The target was a bacterial mRNA interferase of the RelE/StbE family, the toxin of a type II toxin-antitoxin system. Its site combined a helical surface with neighbouring strands, where hydrophobic side chains lay among charged ones.

Target sequence: MEMLQLIDRKAQDILADPYRFKPLRKPLQNKRRVHVGGSFVLIYEINEKEKIVTLVDFDHHDNIYQI

The binder was an antibody Fv, numbered here sequentially along each chain. Its residues are labelled heavy or light, and all others belong to the target.

Starting sequences: VH: QVQLQESGPGLVKPSETLSLTCTVSGGSIRRGFDVRGWIRQPPGKGLEWIGSIFLYVTTYYNPSLKSRVTISVDTSKNQFSLKMNSMTAADTAVYYCARNTFYFELGGLFGYSTVFDYWGQGTLVTVSS VL: QSALTQPPSVSGAPGQRVAISCTGSSANIKGYGVVHWYQQLPRTAPKLLIYGNSYRASGVPDRFSGSQSGTSASLVITGLQPEDEADYFCQSWDRSTYLAVFGTGTKVTVL

This is the structural model for those sequences.
Amino acid sequence: MEMLQLIDRKAQDILADPYRFKPLRKPLQNKRRVHVGGSFVLIYEINEKEKIVTLVDFDHHDNIYQI
Amino acid sequence: QVQLQESGPGLVKPSETLSLTCTVSGGSIRRGFDVRGWIRQPPGKGLEWIGSIFLYVTTYYNPSLKSRVTISVDTSKNQFSLKMNSMTAADTAVYYCARNTFYFELGGLFGYSTVFDYWGQGTLVTVSS
Amino acid sequence: QSALTQPPSVSGAPGQRVAISCTGSSANIKGYGVVHWYQQLPRTAPKLLIYGNSYRASGVPDRFSGSQSGTSASLVITGLQPEDEADYFCQSWDRSTYLAVFGTGTKVTVL
């Protein structure tokens, strides 16, 4: 439950300025990353046409780049 | 594209435990952000949300079912599961698994929300002796 | 947890307009103001139709529209077609409790 509250607060930061946080490297540059709680990373996408942000992935930074 | 498929027994005896599995294909169960849910529909009736699991560890259940429901995820098998104890004839229904996507509007006032954007085909579970 | 209230059925002739209401308590809808709509064709799984009150899901014709005001939401079908004969469910989601609630469902009949 506490982690979901951290995500919610970070989602408010994204809402205020969705371009504030860095894009991922190619070929994933349409996705952006932001740190949550120090050790976790939230990945999101911006759909400019629809004016929608989709929250795509969330995990510990050691795990987030493993596919 | 993501596809969901329910599997499990179609017949359960009264008082026994239902165990269903949902297998995800066309994409992996991601560790962080897919919300996975179970919804049921008694024949000829409406939809009832059973519960959902967020971050593969945090669960939320319909308060009316909470005491007898468990949802879990096996990321290595790309599956999530429903167990429902103490089945009765009233639990006869089509059971659907579904996946949620989290989103929010740019310039919106509501914060993030989630929606069941992918549904399995459903599996009928009959509770009968 | 009370279901959202919908009329049991509505009907219209081809080409007509029908509207389906979805009414909740302040805890269901007003709490975060977001309602989704699902279409369920006979003997099939539900399919997302409208999300976030008014956004059409991919492939949904523009004759379907949604809106929300106060503790009520509405789905409108204009230019009614025979293939729109289905059950329609609204659904709310509470961001603070993570609970989901479906509406009671509405059967649309095309005359």

The structures and binding effects described here, however plausible, were computed and never measured.

At the start, CDR-H3 ran alongside a target strand, with heavy Phe102, Phe104 and Leu106 making backbone hydrogen bonds to target Leu55, Val53 and Lys51, respectively. Heavy Phe33 lay against the target from Leu55 to Phe58, and light Arg95 formed a salt bridge with target Asp8. Each design was built on the best one so far, called the template.

Benchmarked against the template, the design with heavy R30P and G107A ranked lower for predicted binding. Heavy Arg30 in CDR-H1 had made no steady contact, and heavy Gly107 in CDR-H3 had only grazed target Leu15. The variant could not be placed reliably. Both replacements restrict the backbone and may have disturbed loop shape, and neither was kept.

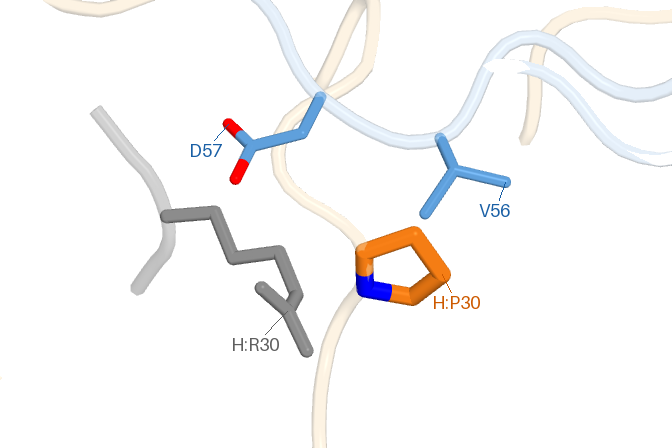
Heavy R30P laid onto the template's pose near target Val56 and Asp57, with the old side chain gray, the new one orange and target residues blue. Here and below, any dashes link polar atoms that lie close in one sampled model; the description keeps to bonds found in a majority of the models.

Against the target, the form with heavy G108V and Y112M was predicted to perform on a par with the template. In CDR-H3, heavy Tyr112 had rested on target Asp8, whereas methionine also reached Leu4, Ala11 and Leu55. Heavy Val108 brushed target Leu15. Despite the wider coverage and new polar contacts elsewhere, the template stayed.

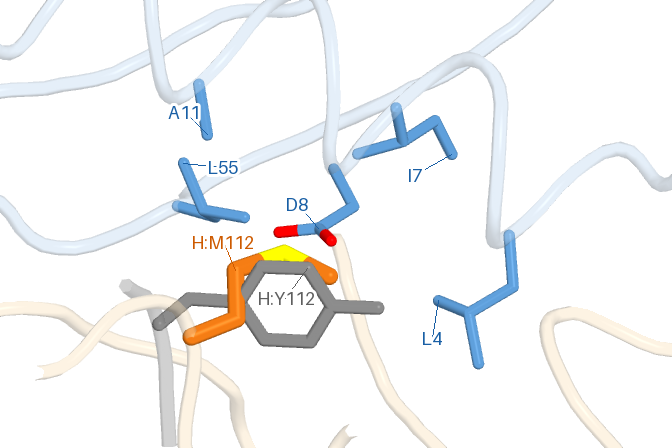
Heavy Y112M among target Leu4, Ile7, Asp8, Ala11 and Leu55.

Modelled in complex with the target, the heavy G32V variant seemed a weaker binder. This CDR-H1 glycine had sat at the margin of target Asp57 and Phe58, and valine left no dependable pose. A branched side chain may have been too bulky for the loop.

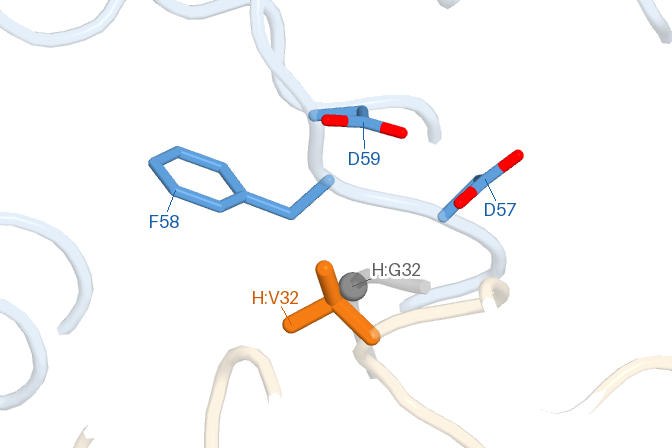
Heavy G32V beside target Asp57, Phe58 and Asp59.

The heavy G32S variant performed on par with the template in the predictions. Serine kept the same faint contact with target Asp57 and Phe58, suggesting room for a small side chain but no benefit from it. Glycine stayed.

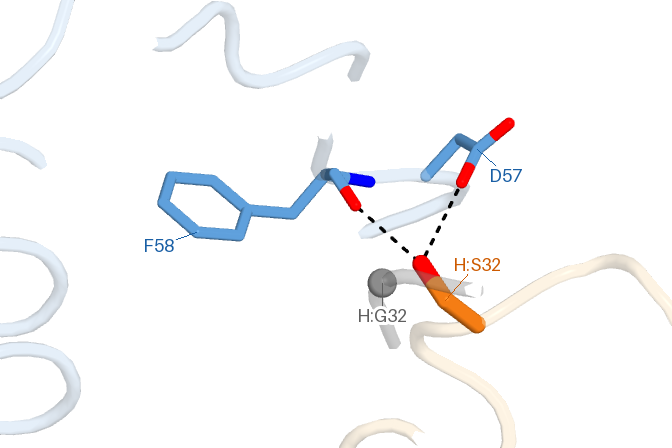
Heavy G32S beside target Asp57 and Phe58.

The computed outcome of heavy Y103D with F104D was a loss of binding. In CDR-H3, heavy Tyr103 had covered target Ile52, while heavy Phe104 had nestled among target Ile14, Leu15, Val53 and Leu55. No trustworthy pose emerged, plausibly because burying carboxylates against hydrophobic side chains is costly.

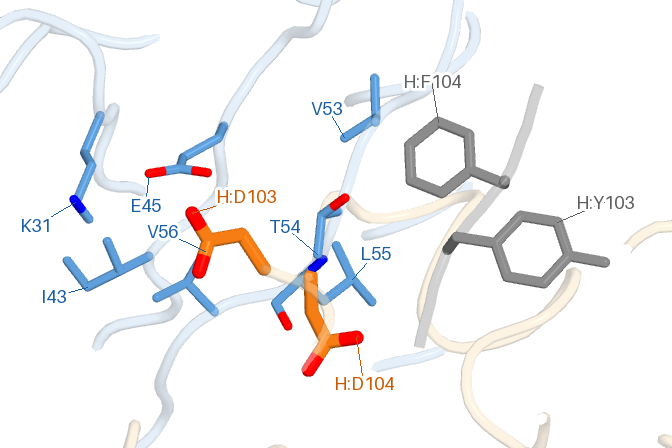
Heavy Y103D and F104D laid onto the template's pose, with target residues including Val53, Thr54 and Leu55.

Adding heavy R31S was expected to make binding no different. The CDR-H1 arginine had formed a salt bridge with target Asp59 and a hydrogen bond to the Asn63 backbone, while serine merely skimmed Phe58 and Asp59. Those polar links appeared dispensable, though the template kept its arginine.

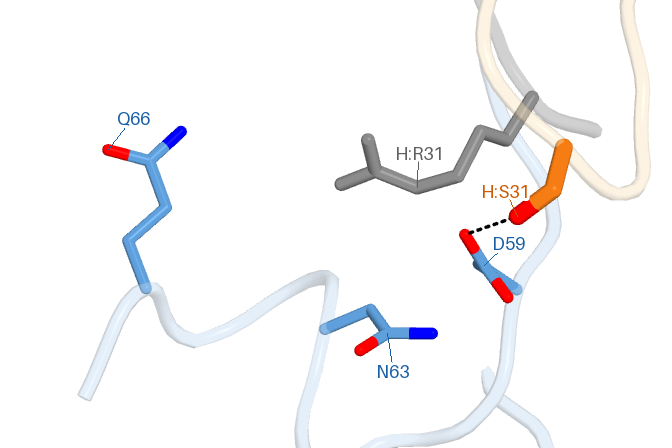
Heavy R31S near target Asp59, Asn63 and Gln66.

Compared with the template, the design carrying heavy F54W, heavy L106E and light Y51H ranked lower for predicted binding. Heavy Phe54 in CDR-H2 had lain on target Leu4 and Ile7, heavy Leu106 on target Pro18, Lys51 and Val53, and light Tyr51 in the framework just within reach of target Ile52. The new complex was too uncertain to read. Glutamate may have suited leucine's largely nonpolar niche poorly, but its effect was not isolated.

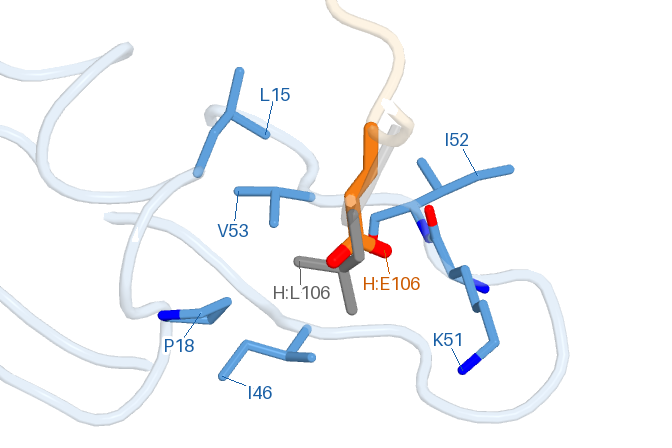
Heavy L106E with target residues including Pro18, Lys51 and Val53.

Against the target, the form with heavy Y56K, heavy T101A and light Y51K was computed to match the template. Heavy Lys56 in CDR-H2 and light Lys51 gained salt bridges to target Asp59 and Glu50, respectively, while heavy Ala101 gave up a marginal contact with target Thr54. Heavy Phe104 also lost target Ile14 and Leu15, which may have offset the new charge pairs. Nothing was carried forward.

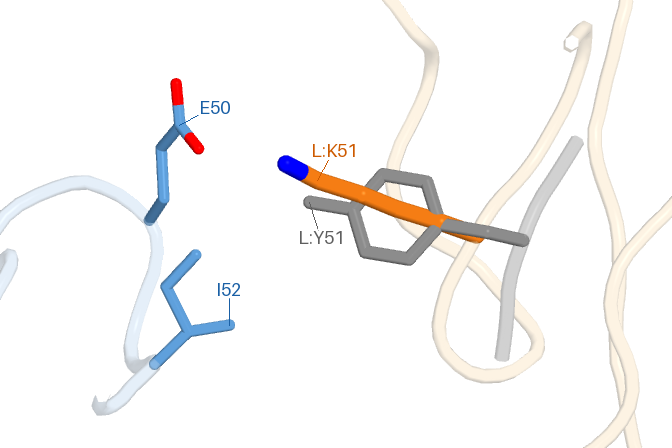
Light Y51K beside target Glu50 and Ile52.

The variant with heavy G32M and F104L appeared, as modelled, to bind more weakly. It replaced the glycine near target Asp57 and the ring facing target Ile14 and Leu15, and its placement was unreliable. Given the earlier valine result, bulk at heavy position 32 was a possible cause, although the leucine could also have contributed.

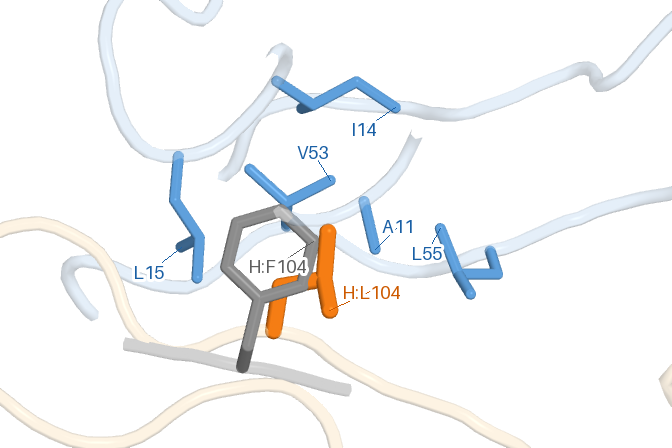
Heavy F104L among target Ala11, Ile14, Leu15, Val53 and Leu55.

Against the target, the heavy Y112L variant was predicted to perform far better than the template. Leucine kept tyrosine's contact with target Asp8 and added Leu55. Nearby, heavy Phe102 gained target Leu4 and heavy Glu105 gained target Ile52, while heavy Phe104 left target Leu55. A compact, branched side chain may have fitted between helix and strand better than tyrosine or flexible methionine. This design became the template.

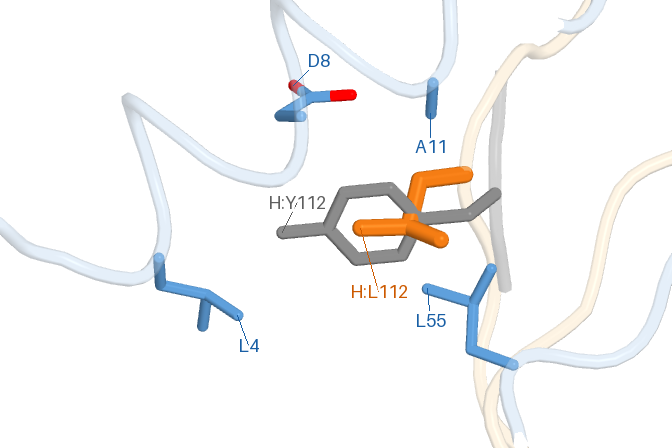
Heavy Y112L among target Leu4, Asp8, Ala11 and Leu55.

The predicted outcome of heavy Y103V was a loss of binding. Valine still met target Ile52, as tyrosine had, and also reached Thr54, so the contacts did not explain the decline.

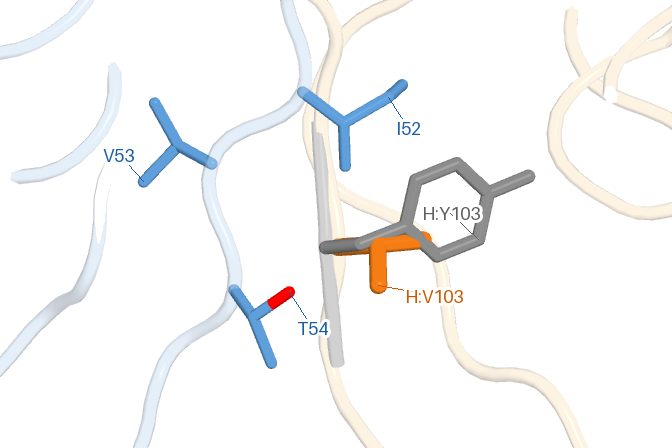
Heavy Y103V beside target Ile52, Val53 and Thr54.

Adding heavy L55V and G107L was expected to leave binding about the same. The shorter CDR-H2 side chain no longer reached target Phe58, and heavy Leu107 found no steady partner where glycine had grazed target Leu15. Heavy Val57 picked up target Met3, while CDR-H1 lost hydrogen bonds to target Val56 and Asp57. The template was retained.

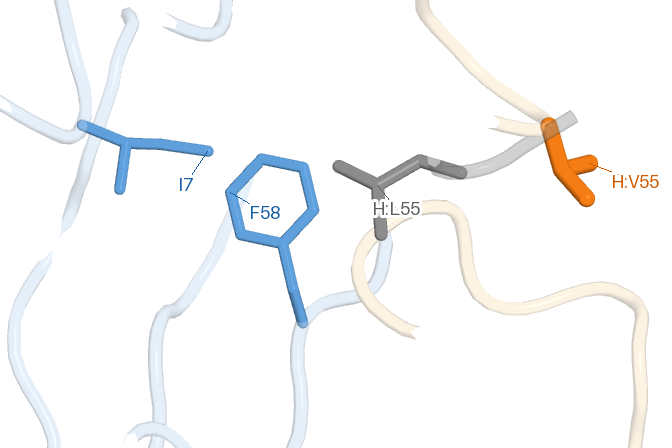
Heavy L55V near target Ile7 and Phe58.

Benchmarked against the template, the design with heavy V57R, T101Q and F104I ranked higher for predicted binding. Heavy Ile104 preserved phenylalanine's packing and its backbone bond to target Val53, and added Leu55. Heavy Gln101 hydrogen-bonded to the target Leu55 backbone, where threonine had only brushed Thr54. Heavy position 57 in CDR-H2 had no steady contact before or after, and heavy Leu106 gained target Leu15. A closer CDR-H3 fit was a plausible explanation, but no replacement was tested alone. All three were carried forward.

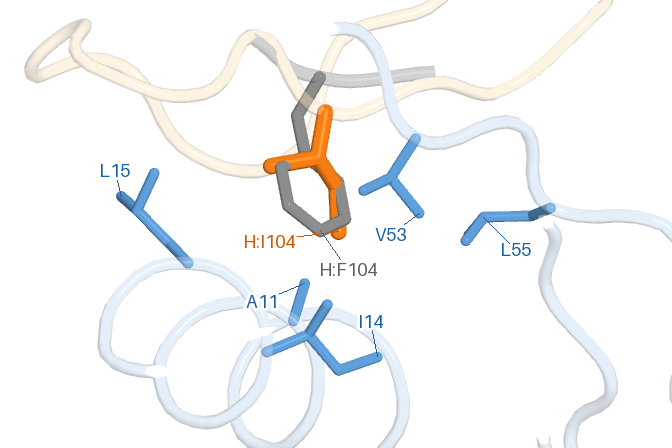
Heavy F104I among target Ala11, Ile14, Leu15, Val53 and Leu55.

Against the target, the form with heavy Y103I and light Y55V was computed to perform better than the template. Both tyrosines had leaned on target Ile52, as did their successors, and light Val55 in CDR-L2 also met target Glu50. Heavy Gln101 lost its hydrogen bond to the target backbone. The aliphatic pair may have enclosed target Ile52 more snugly, and both entered the template.

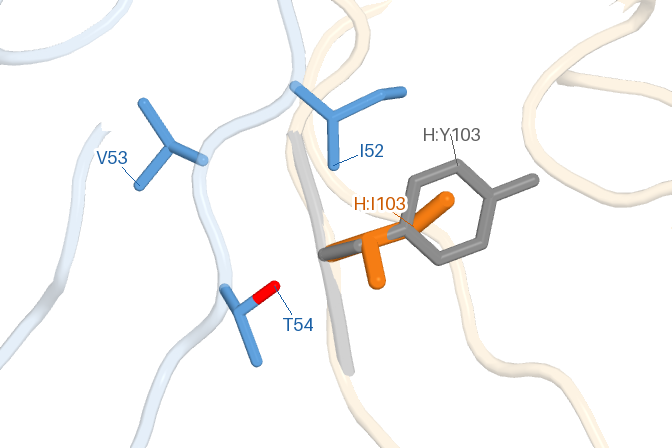
Heavy Y103I beside target Ile52, Val53 and Thr54.

Modelled with the target, the variant bearing heavy F33Y, heavy F102G and light Y98R seemed a weaker binder. Heavy Tyr33 gained a backbone bond to target Phe58 but lost Leu55 and Val56. Heavy Gly102 kept its backbone bond but had no ring to cover target Leu4 and Leu55. Light Arg98 in CDR-L3 stayed on target Leu4 and Gln5 and added a salt bridge to Glu2. Lost packing, which extended to heavy Phe54 and Leu112, probably outweighed the polar gains.

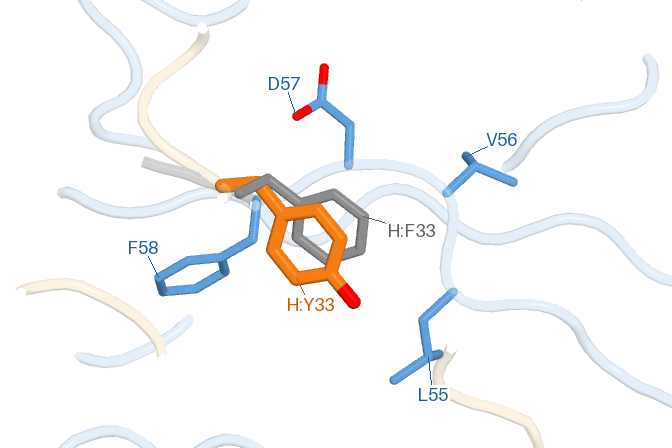
Heavy F33Y alongside target Leu55, Val56, Asp57 and Phe58.

In the predictions, the light W93Y variant performed on par with the template. Either ring at this CDR-L3 position scarcely reached target Leu4, consistent with a peripheral role. Tryptophan stayed.

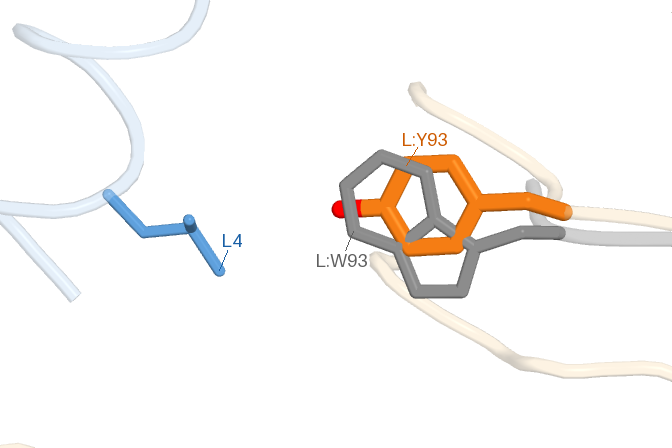
Light W93Y near target Leu4.

The computed outcome of heavy G108S was no real change in binding. Serine, like glycine, only skirted target Leu15. The backbone of heavy Phe110 gained a hydrogen bond to target Gln12 without evident benefit, and the replacement was not kept.

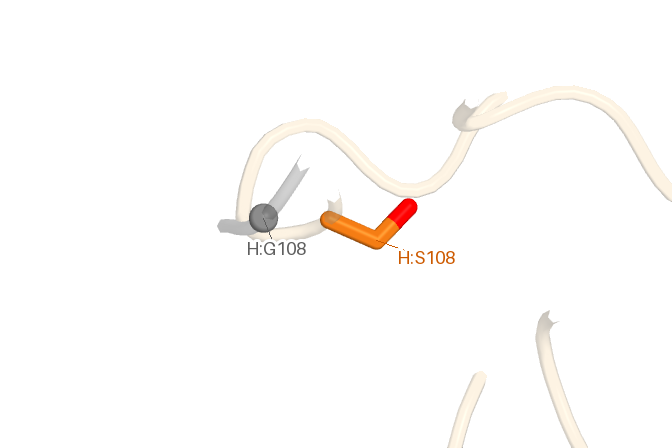
Heavy G108S, with no target residue close enough to be drawn.

Adding heavy F33A and T114A was expected to make binding no different. Heavy Ala33 lost target Phe58 but retained Leu55, Val56 and Asp57, suggesting that the ring was not essential. Heavy position 114 in CDR-H3 had no steady contact in either form. The template stood.

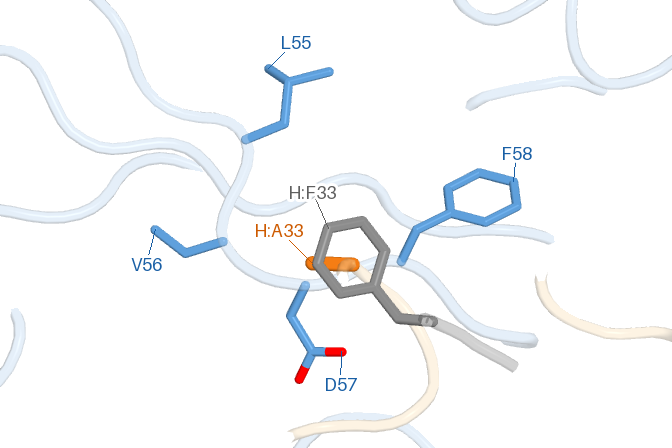
Heavy F33A alongside target Leu55, Val56, Asp57 and Phe58.

The best design overall carried heavy V57R, T101Q, Y103I, F104I and Y112L with light Y55V. It was predicted to bind far better than the start, and its interface was modelled with confidence.

Final sequences: VH: QVQLQESGPGLVKPSETLSLTCTVSGGSIRRGFDVRGWIRQPPGKGLEWIGSIFLYRTTYYNPSLKSRVTISVDTSKNQFSLKMNSMTAADTAVYYCARNQFIIELGGLFGLSTVFDYWGQGTLVTVSS VL: QSALTQPPSVSGAPGQRVAISCTGSSANIKGYGVVHWYQQLPRTAPKLLIYGNSVRASGVPDRFSGSQSGTSASLVITGLQPEDEADYFCQSWDRSTYLAVFGTGTKVTVL

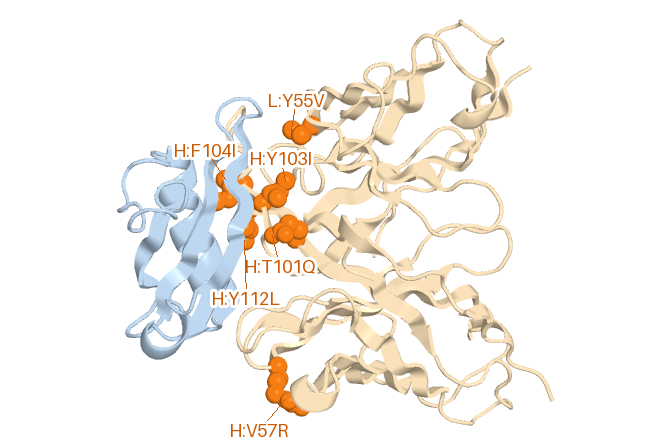
The whole final complex, with the target pale blue, the binder pale orange and side chains that differ from the start as orange spheres.

The predictions favored a CDR-H3 that paired its backbone with the target strand through heavy positions 102, 104 and 106 and covered the adjoining surface with hydrophobic side chains. These were phenylalanine at heavy 102 against target Leu4 and Leu55, isoleucine at heavy 104 among target Ala11, Ile14, Leu15 and Val53, and leucine at heavy 106 by target Pro18. The clearest single gain came from leucine at heavy 112, spanning target Asp8 and Leu55. Around target Ile52, heavy Ile103 and light Val55 were favored as a pair.

The predictions disfavored side chains larger than serine at heavy 32 and valine at heavy 103. They also went against combinations that put acids at heavy 103, 104 or 106, stripped the ring from heavy 102, or restricted the backbone at heavy 30 and 107. Extra salt bridges at the acidic rim brought no evident advantage, so predicted binding seemed to depend mainly on hydrophobic fit between helix and strand.